The target was an Arf-GAP domain-containing protein from Bilateria.

Target sequence: MSATARRKQEEKHLKLVRELGSRPHNRQCFECEQRGPTYIDITVGSFVCTSCSGILRGLNPPHRVKSISMTTFTEQEIEFLQSHGNEALLQLSRVEEGLQAEAIQPVFTM

Starting nanobody, numbered sequentially along the chain: QVQLQESGGGLVQAGGSLRLSCAASGSDLSGYAMGWYRQAPGKQREFVAISFGRVIEIAGSVKGRFTISRDNAKNTVYLQMNSLEPEDTAVYYCNVKNATNEYWGQGTQVTVSA

The two are predicted to dock like this:
């Protein structure tokens, strides 16, 4: 892939990630609800704040997190994020609201 | 500074159940992961379960038998242990951490007799 083609693809992916981050539920950290997420938890497909990203990296097994503004995303990661995001994950949690609420499990173990 | 107090350990027959509790005091812990590790005699400390926000992770060796829950209003995390086996015999430690700090309880003994 030429340097020009690579740069154009990276620009496309950055635009898609920023568009996803602008959706209403993705404007708040999935874990703590602080406004203005700065990271994506690639393991589950959520948008999170800086401090929650640090904790997620330290879990067992650790989650993979990426900075929204400082990293590149693969086509597979973009497709994953398009089918996930905070709204979809919250709807899974809301089916089991209260004592029946289910935690979201990591999907990256492969 | 965070102080952790585990309770609920003891002696139980194989197939039985125990519920461990870990009460935390001294700080607001809403931004912390809370969980459990265990150490059997002669072995390294191993991960059991952790809860952080909406995420729960459980070690494969106890998945389906152990569950973790937490009550943020009480700063307390629980480990429900069902279908206990002699291999589950260990000291169970509460663990509370964020990106910069990590706290450990003193441990509570769980002994599962055949």
């Amino acid at each position: 892939m030429s340097a020009t083609a690579r740069r154009k693809q990276e620009e496309k992916h950055l635009k898609l990630v920023r568009e996803l981050g602008s959706r209403p539920h993705n404007r708040q950290c999935f874990e703590c609800e602080q406004r203005g997420p700065t990271y994506i938890d690639i393991t589950v497909g959520s948008f999170v704040c800086t401090s929650c990203s640090g904790i997620l990296r330290g879990l067992n097994p650790p989650h993979r997190v990426k900075s929204i503004s400082m990293t590149t995303f693969t086509e597979q990661e973009i497709e994953f994020l398009q089918s996930h995001g905070n709204e979809a994950l919250l709807q899974l949690s809301r089916v089991e609201e209260g004592l029946q609420a289910e935690a979201i499990q990591p999907v990256f173990t492969m | 500074q965070v102080q952790l107090q585990e309770s609920g350990g003891g002696l139980v027959q194989a197939g039985g159940s125990l519920r461990l509790s870990c009460a935390a005091s001294g700080s607001d812990l809403s931004g912390y992961a809370m969980g459990w590790y265990r150490q059997a005699p002669g072995k390294q400390r191993e991960f059991v379960a952790i809860s952080f926000g909406r995420v729960i992770e459980i070690a494969g060796s106890v998945k389906g038998r152990f569950t973790i829950s937490r009550d943020n209003a009480k700063n307390t995390v629980y480990l429900q242990m069902n279908s206990l086996e002699p291999e589950d015999t260990a000291v169970y430690y509460c663990n509370v951490k964020n990106a910069t700090n990590e706290y450990w309880g003193q441990g509570t003994q769980v002994t599962v007799s055949a």

Every effect on binding described here, like every structure, was computed rather than measured.

The first candidate paired A33N in CDR1 with A99Y in CDR3 and scored below the starting design. A33 had only grazed target I55 and L59, while A99 rested against target G54. Both swaps added bulk where there may have been little room, but the candidate could not be placed reliably on the target, so crowding was only a guess. The starting design remained the parent sequence.

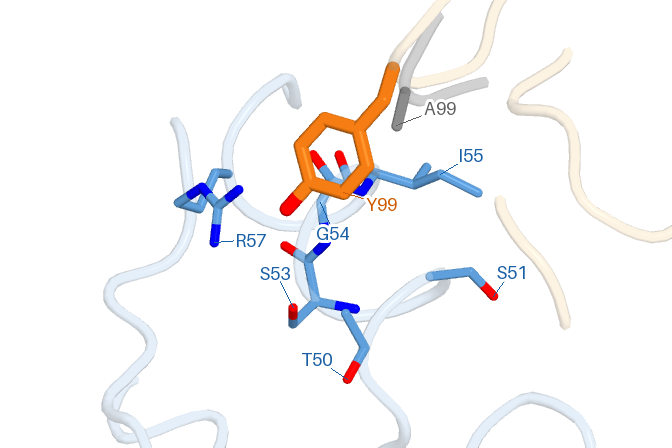
A99Y, laid onto the earlier pose near target S53, G54 and I55, with the old side chain gray, the new one orange and target residues blue. Here and below, any dashes link polar atoms that lie close in one sampled model; the text goes by what most predictions agree on, which may be fewer bonds.

I50L and G53L, both in CDR2, were together predicted to be deleterious. I50 had leaned on target L59, and G53 lay at the edge of target E31. Leucine moved the branch point at 50 and reduced backbone freedom at 53, but without a dependable pose neither swap could be blamed.

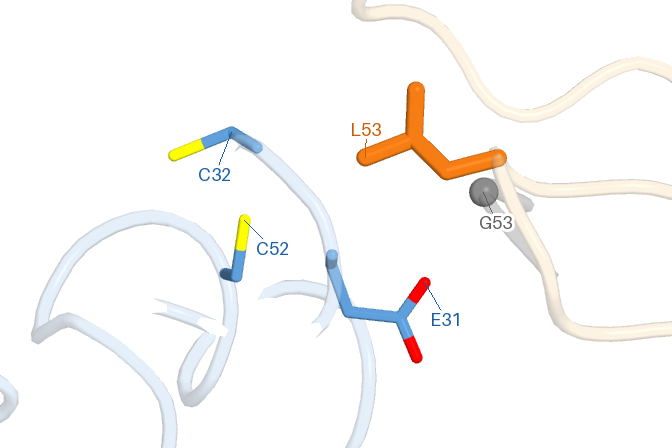
G53L beside target E31, C32 and C52.

The CDR2 pair G53S and R54H was predicted to be neutral and was not kept. G53 had contributed little, but R54 formed a salt bridge with target E33, lay against F30 and L90, and hydrogen-bonded to the F30 backbone. The new pose was uncertain, and the old contacts did not explain why replacing such a well-connected arginine carried no net cost.

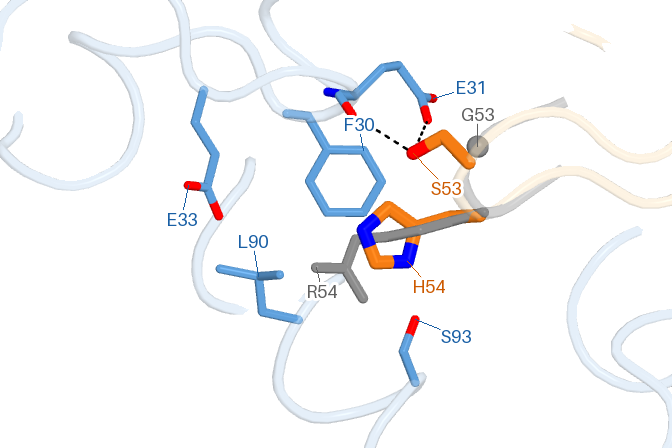
G53S and R54H near target F30, E31, E33 and L90.

With G31N in CDR1 and E57Q in CDR2, the next candidate came out far ahead in the prediction and became the parent sequence. G31 had merely brushed target I55, whereas N31 hydrogen-bonded to target S51. Q57 kept the glutamate's contact with target L59 and its hydrogen bonds to H63 and the N60 backbone, gave up P106, and added a bond to the P61 backbone. Binder V55 also reached target L59. An amide can donate hydrogen bonds as well as accept them, which may have suited this exposed backbone, although the gain belonged to the pair.

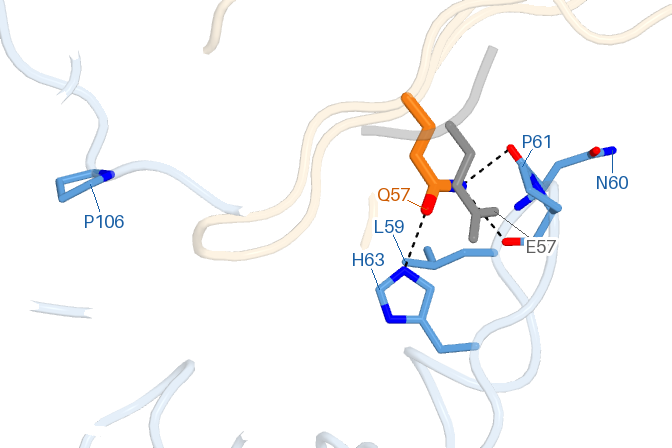
E57Q among target L59, N60, P61, H63 and P106.

N31D with G53N scored far below the new parent sequence. The pose moved, and D31 lost the hydrogen bond to target S51, retaining only a glancing contact with target I55. N53 settled against target E31 and bonded to its backbone, but this apparently did not offset the lost bond or the displacement.

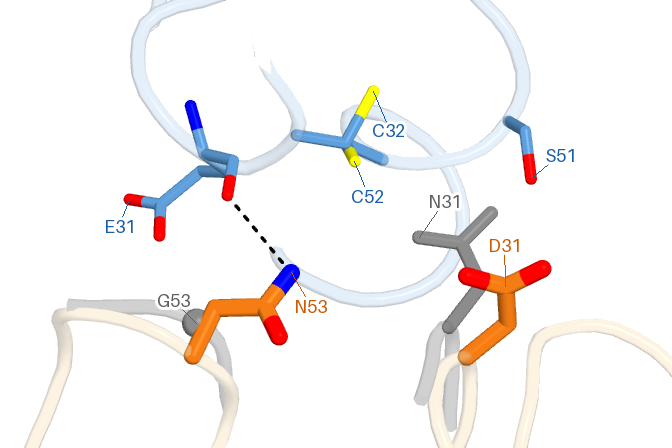
N31D and G53N near target E31, C32, S51 and C52.

A candidate carrying R54K in CDR2 and N98V in CDR3 was predicted to bind much more weakly. R54 had engaged target F30, E31, E33 and L90, and N98 had sat against target I55. Lysine kept the charge but lacked arginine's flat, hydrogen-bonding guanidinium group, while valine put a branch next to the backbone. Either could have mattered, and no trustworthy pose emerged to tell them apart.

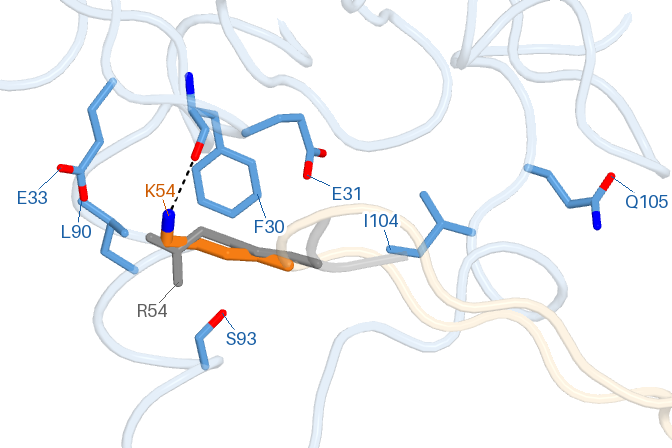
R54K with target F30, E31, E33 and L90.

G53Y and V55I, on either side of R54, scored above the parent sequence, and both were carried forward. Where glycine had hardly reached target E31, the tyrosine lay across E31, C32 and C52. Binder I55 kept the valine's contact with target H63 and exchanged L59 for L99. The nanobody also repositioned, so that the backbones of its R54 and I56 hydrogen-bonded to the backbone of target L99. The added packing and this main-chain pairing plausibly accounted for the joint gain.

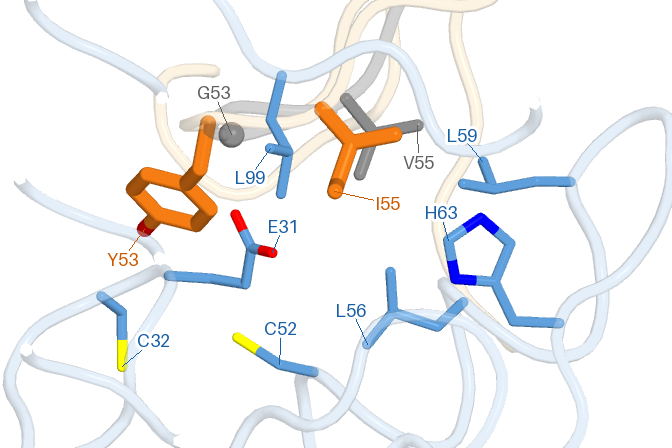
G53Y and V55I against target E31, C32, C52, H63 and L99.

I55G with Q57T came out behind in the prediction. Glycine gave up the side-chain contacts with target H63 and L99, though its backbone bonded to E31. T57 lost the glutamine's hydrogen bonds to target N60, P61 and H63 and met M110 instead. In the altered pose, framework Y37 engaged target N60 and framework F47 slid from N60 to P61, but the backbone pairing with L99 was gone. The framework contacts seemed a poor substitute for those of CDR2.

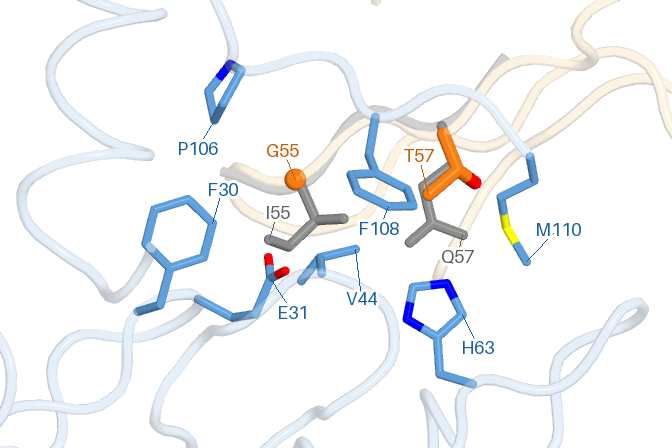
I55G and Q57T, with the old binder laid onto the new pose, near target E31, H63 and M110.

Q57N in CDR2 and K97L in CDR3 were predicted to be strongly deleterious. The shorter amide at 57 retained only the bond to the target N60 backbone. Leucine could not replace the hydrogen bond from K97 to the target G58 backbone, and it just skimmed the surface. As the nanobody moved, its F52 left target E31, and its R54 and I55 lost target L99. Reach and polarity may both have been at issue.

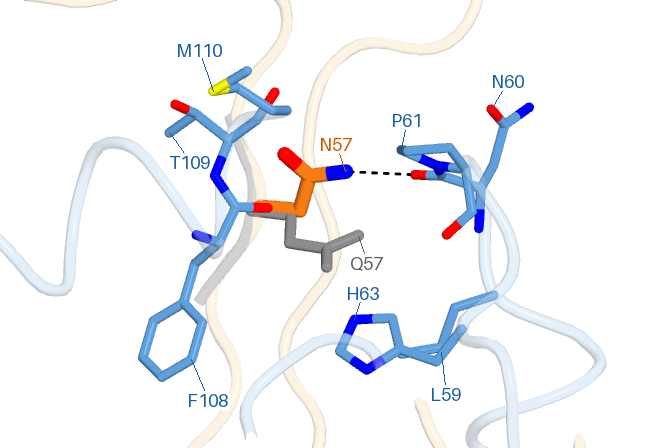
Q57N beside target L59, N60, P61 and H63.

The aromatic swaps R54F and K97Y scored below the parent sequence. F54 nestled among target F30, E31, L90, L99 and I104 but forfeited the E33 salt bridge and the bond to the F30 backbone. Y97 hydrogen-bonded to the backbone of target I55, G58 and L59. Elsewhere, binder Y53 lost target C52 and binder Q57 lost its bond to H63. The new contacts, extensive as they were, appeared not to repay these losses.

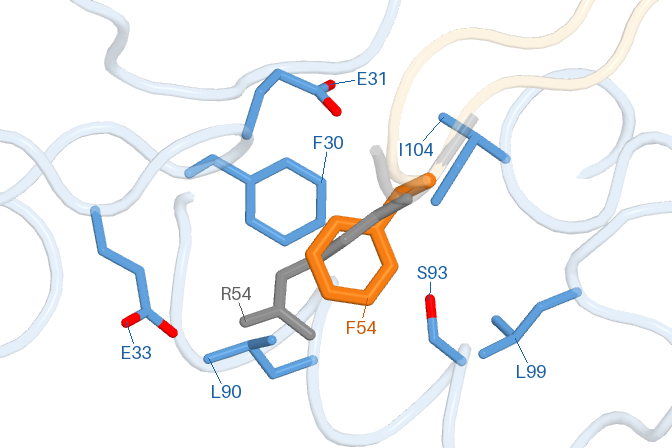
R54F among target F30, E33, L90, L99 and I104.

N31L in CDR1 with N98F in CDR3 came out far behind in the prediction. In the parent sequence's pose, N31 by then only grazed target I55, and leucine found a contact with target C32. F98, however, made no lasting contact where asparagine had rested on target I55. Binder K97 lost its bond to G58, and binder R54 and I55 lost L99, suggesting a disturbance that spread beyond the swapped positions.

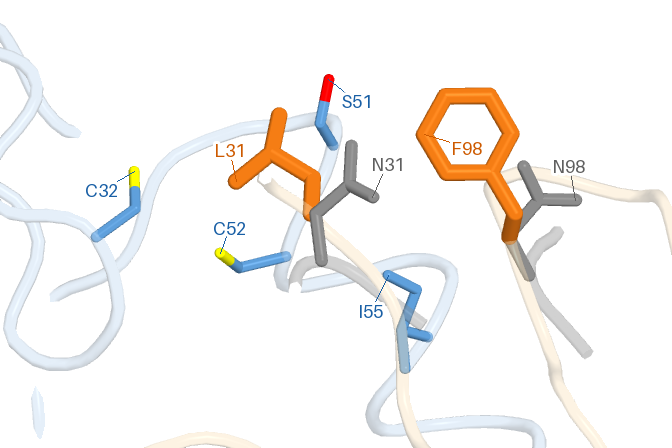
N31L and N98F near target C32, S51, C52 and I55.

The reversion Y53G, combined with Q57R, was predicted to bind far more weakly. It removed the ring that had covered target E31, C32 and C52, and put a long, charged side chain where glutamine had bonded to N60, P61 and H63. The modelled placement was too uncertain to show what the arginine did.

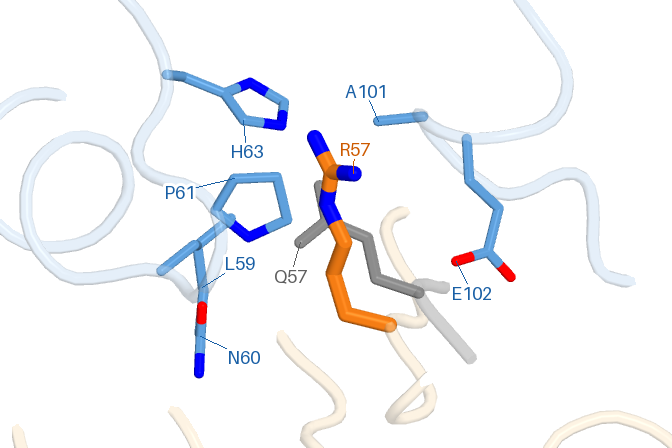
Q57R near target N60, P61, H63 and E102.

Y53L and I56M, both in CDR2, scored far below the parent sequence. Leucine still touched target E31 and C32 but no longer C52. I56 had rested on target G98 and paired with the L99 backbone, whereas M56 did neither and only brushed E96. The β-branched isoleucine may have helped hold the extended backbone needed for pairing, though its role could not be separated from the tyrosine's.

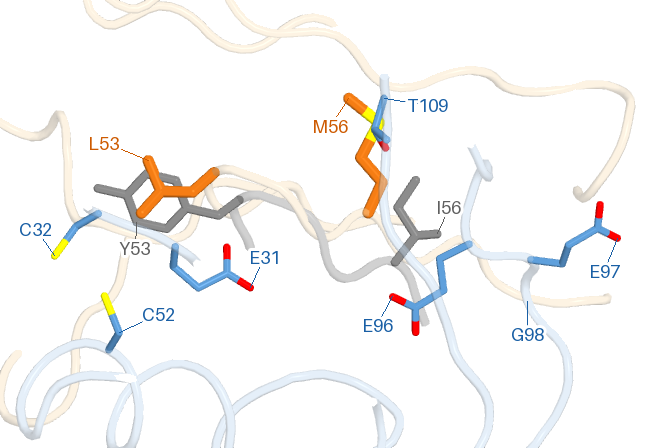
Y53L and I56M with target E31, C32, C52, E96 and G98.

Y53G was then paired with Q57T, a combination predicted to be deleterious. Glycine scarcely met target E31, and threonine hovered near N60, P61, A101 and E102 without the glutamine's hydrogen bonds, probably because it was too short. The setback was smaller than with Y53G and Q57R, suggesting that threonine was better tolerated than arginine in this background.

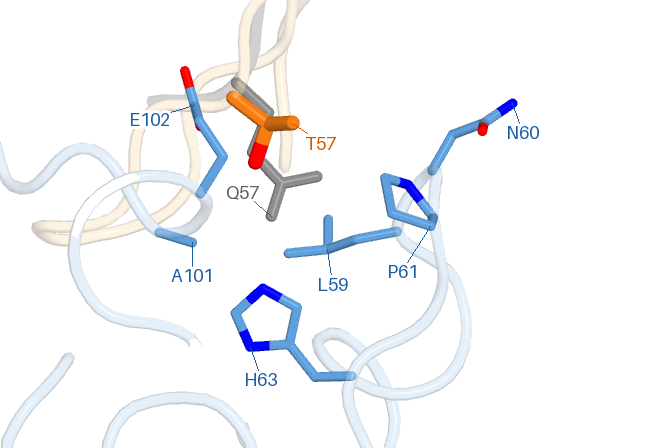
Q57T beside target N60, P61, A101 and E102.

Q57L with K97T fell far behind in the prediction. Leucine touched target H63 but had no polar group for the glutamine's hydrogen bonds, and T97 lost the bond to the target G58 backbone. The nanobody shifted, bringing framework Y37 onto target N60 and F47 onto P61, while binder R54 and I55 let go of L99. Again, polar contacts with the target backbone seemed hard to replace.

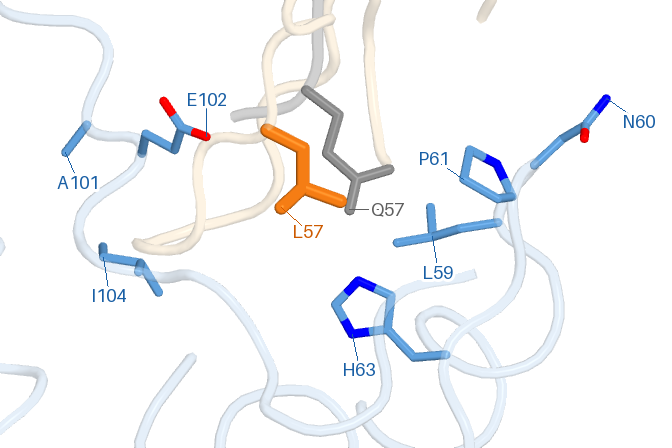
Q57L near target L59, N60, P61 and H63.

For Y53E with R54H, the prediction was much weaker binding. E53 kept only the contact with target E31, placing like charges together. H54 held on to target F30 and E31 but lost L90 and the E33 salt bridge, and in the changed pose CDR2 released L99. Because R54H had earlier been part of a neutral pair, the tyrosine-to-glutamate swap was a plausible culprit, although that comparison involved a different parent sequence.

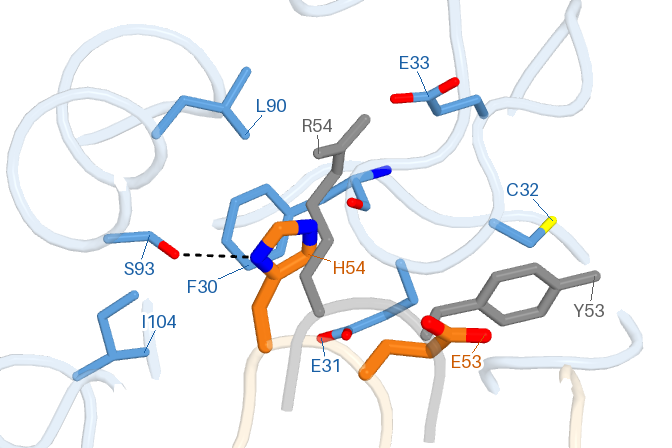
Y53E and R54H beside target F30, E31, C32 and E33.

The best design overall carried G31N, G53Y, V55I and E57Q. It was predicted to bind far more tightly than the starting nanobody, and its interface was modelled with confidence.

Final sequence: QVQLQESGGGLVQAGGSLRLSCAASGSDLSNYAMGWYRQAPGKQREFVAISFYRIIQIAGSVKGRFTISRDNAKNTVYLQMNSLEPEDTAVYYCNVKNATNEYWGQGTQVTVSA

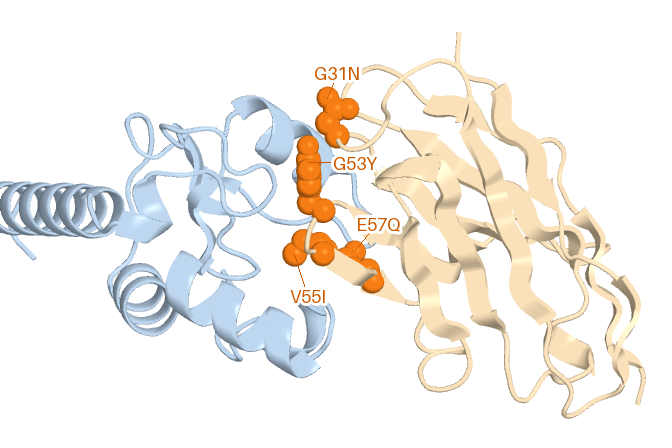
The final complex, with the target pale blue, the binder pale orange and the side chains that differ from the start as orange spheres.

The predictions favored an interface carried by CDR2. That meant aromatic rings at binder 52 and 53 over target E31 and C52, and arginine at 54 to combine packing against F30 and L90 with a salt bridge to E33. They also favored isoleucines at binder 55 and 56, where the loop paired with the target L99 backbone, and glutamine at 57, a neutral amide long enough to reach N60, P61 and H63.

Around this core, binder F47 and I50 covered target N60 and L59, and framework K63 formed a salt bridge with target E102. In CDR3, the preferred residues were lysine at 97 for the target G58 backbone, asparagine at 98 against target I55, and a small alanine at 99 against G54. The case for binder N31 was less clear, since its bond to S51 did not persist.

Because swaps came in pairs, each positional preference remained an inference. On balance, the predictions favored avoiding acidic residues at binder 31 and 53, shorter, charged or nonpolar replacements at 57, bulky rings at 98 and 99, and swaps that traded hydrogen bonds for packing or pulled CDR2 away from target L99.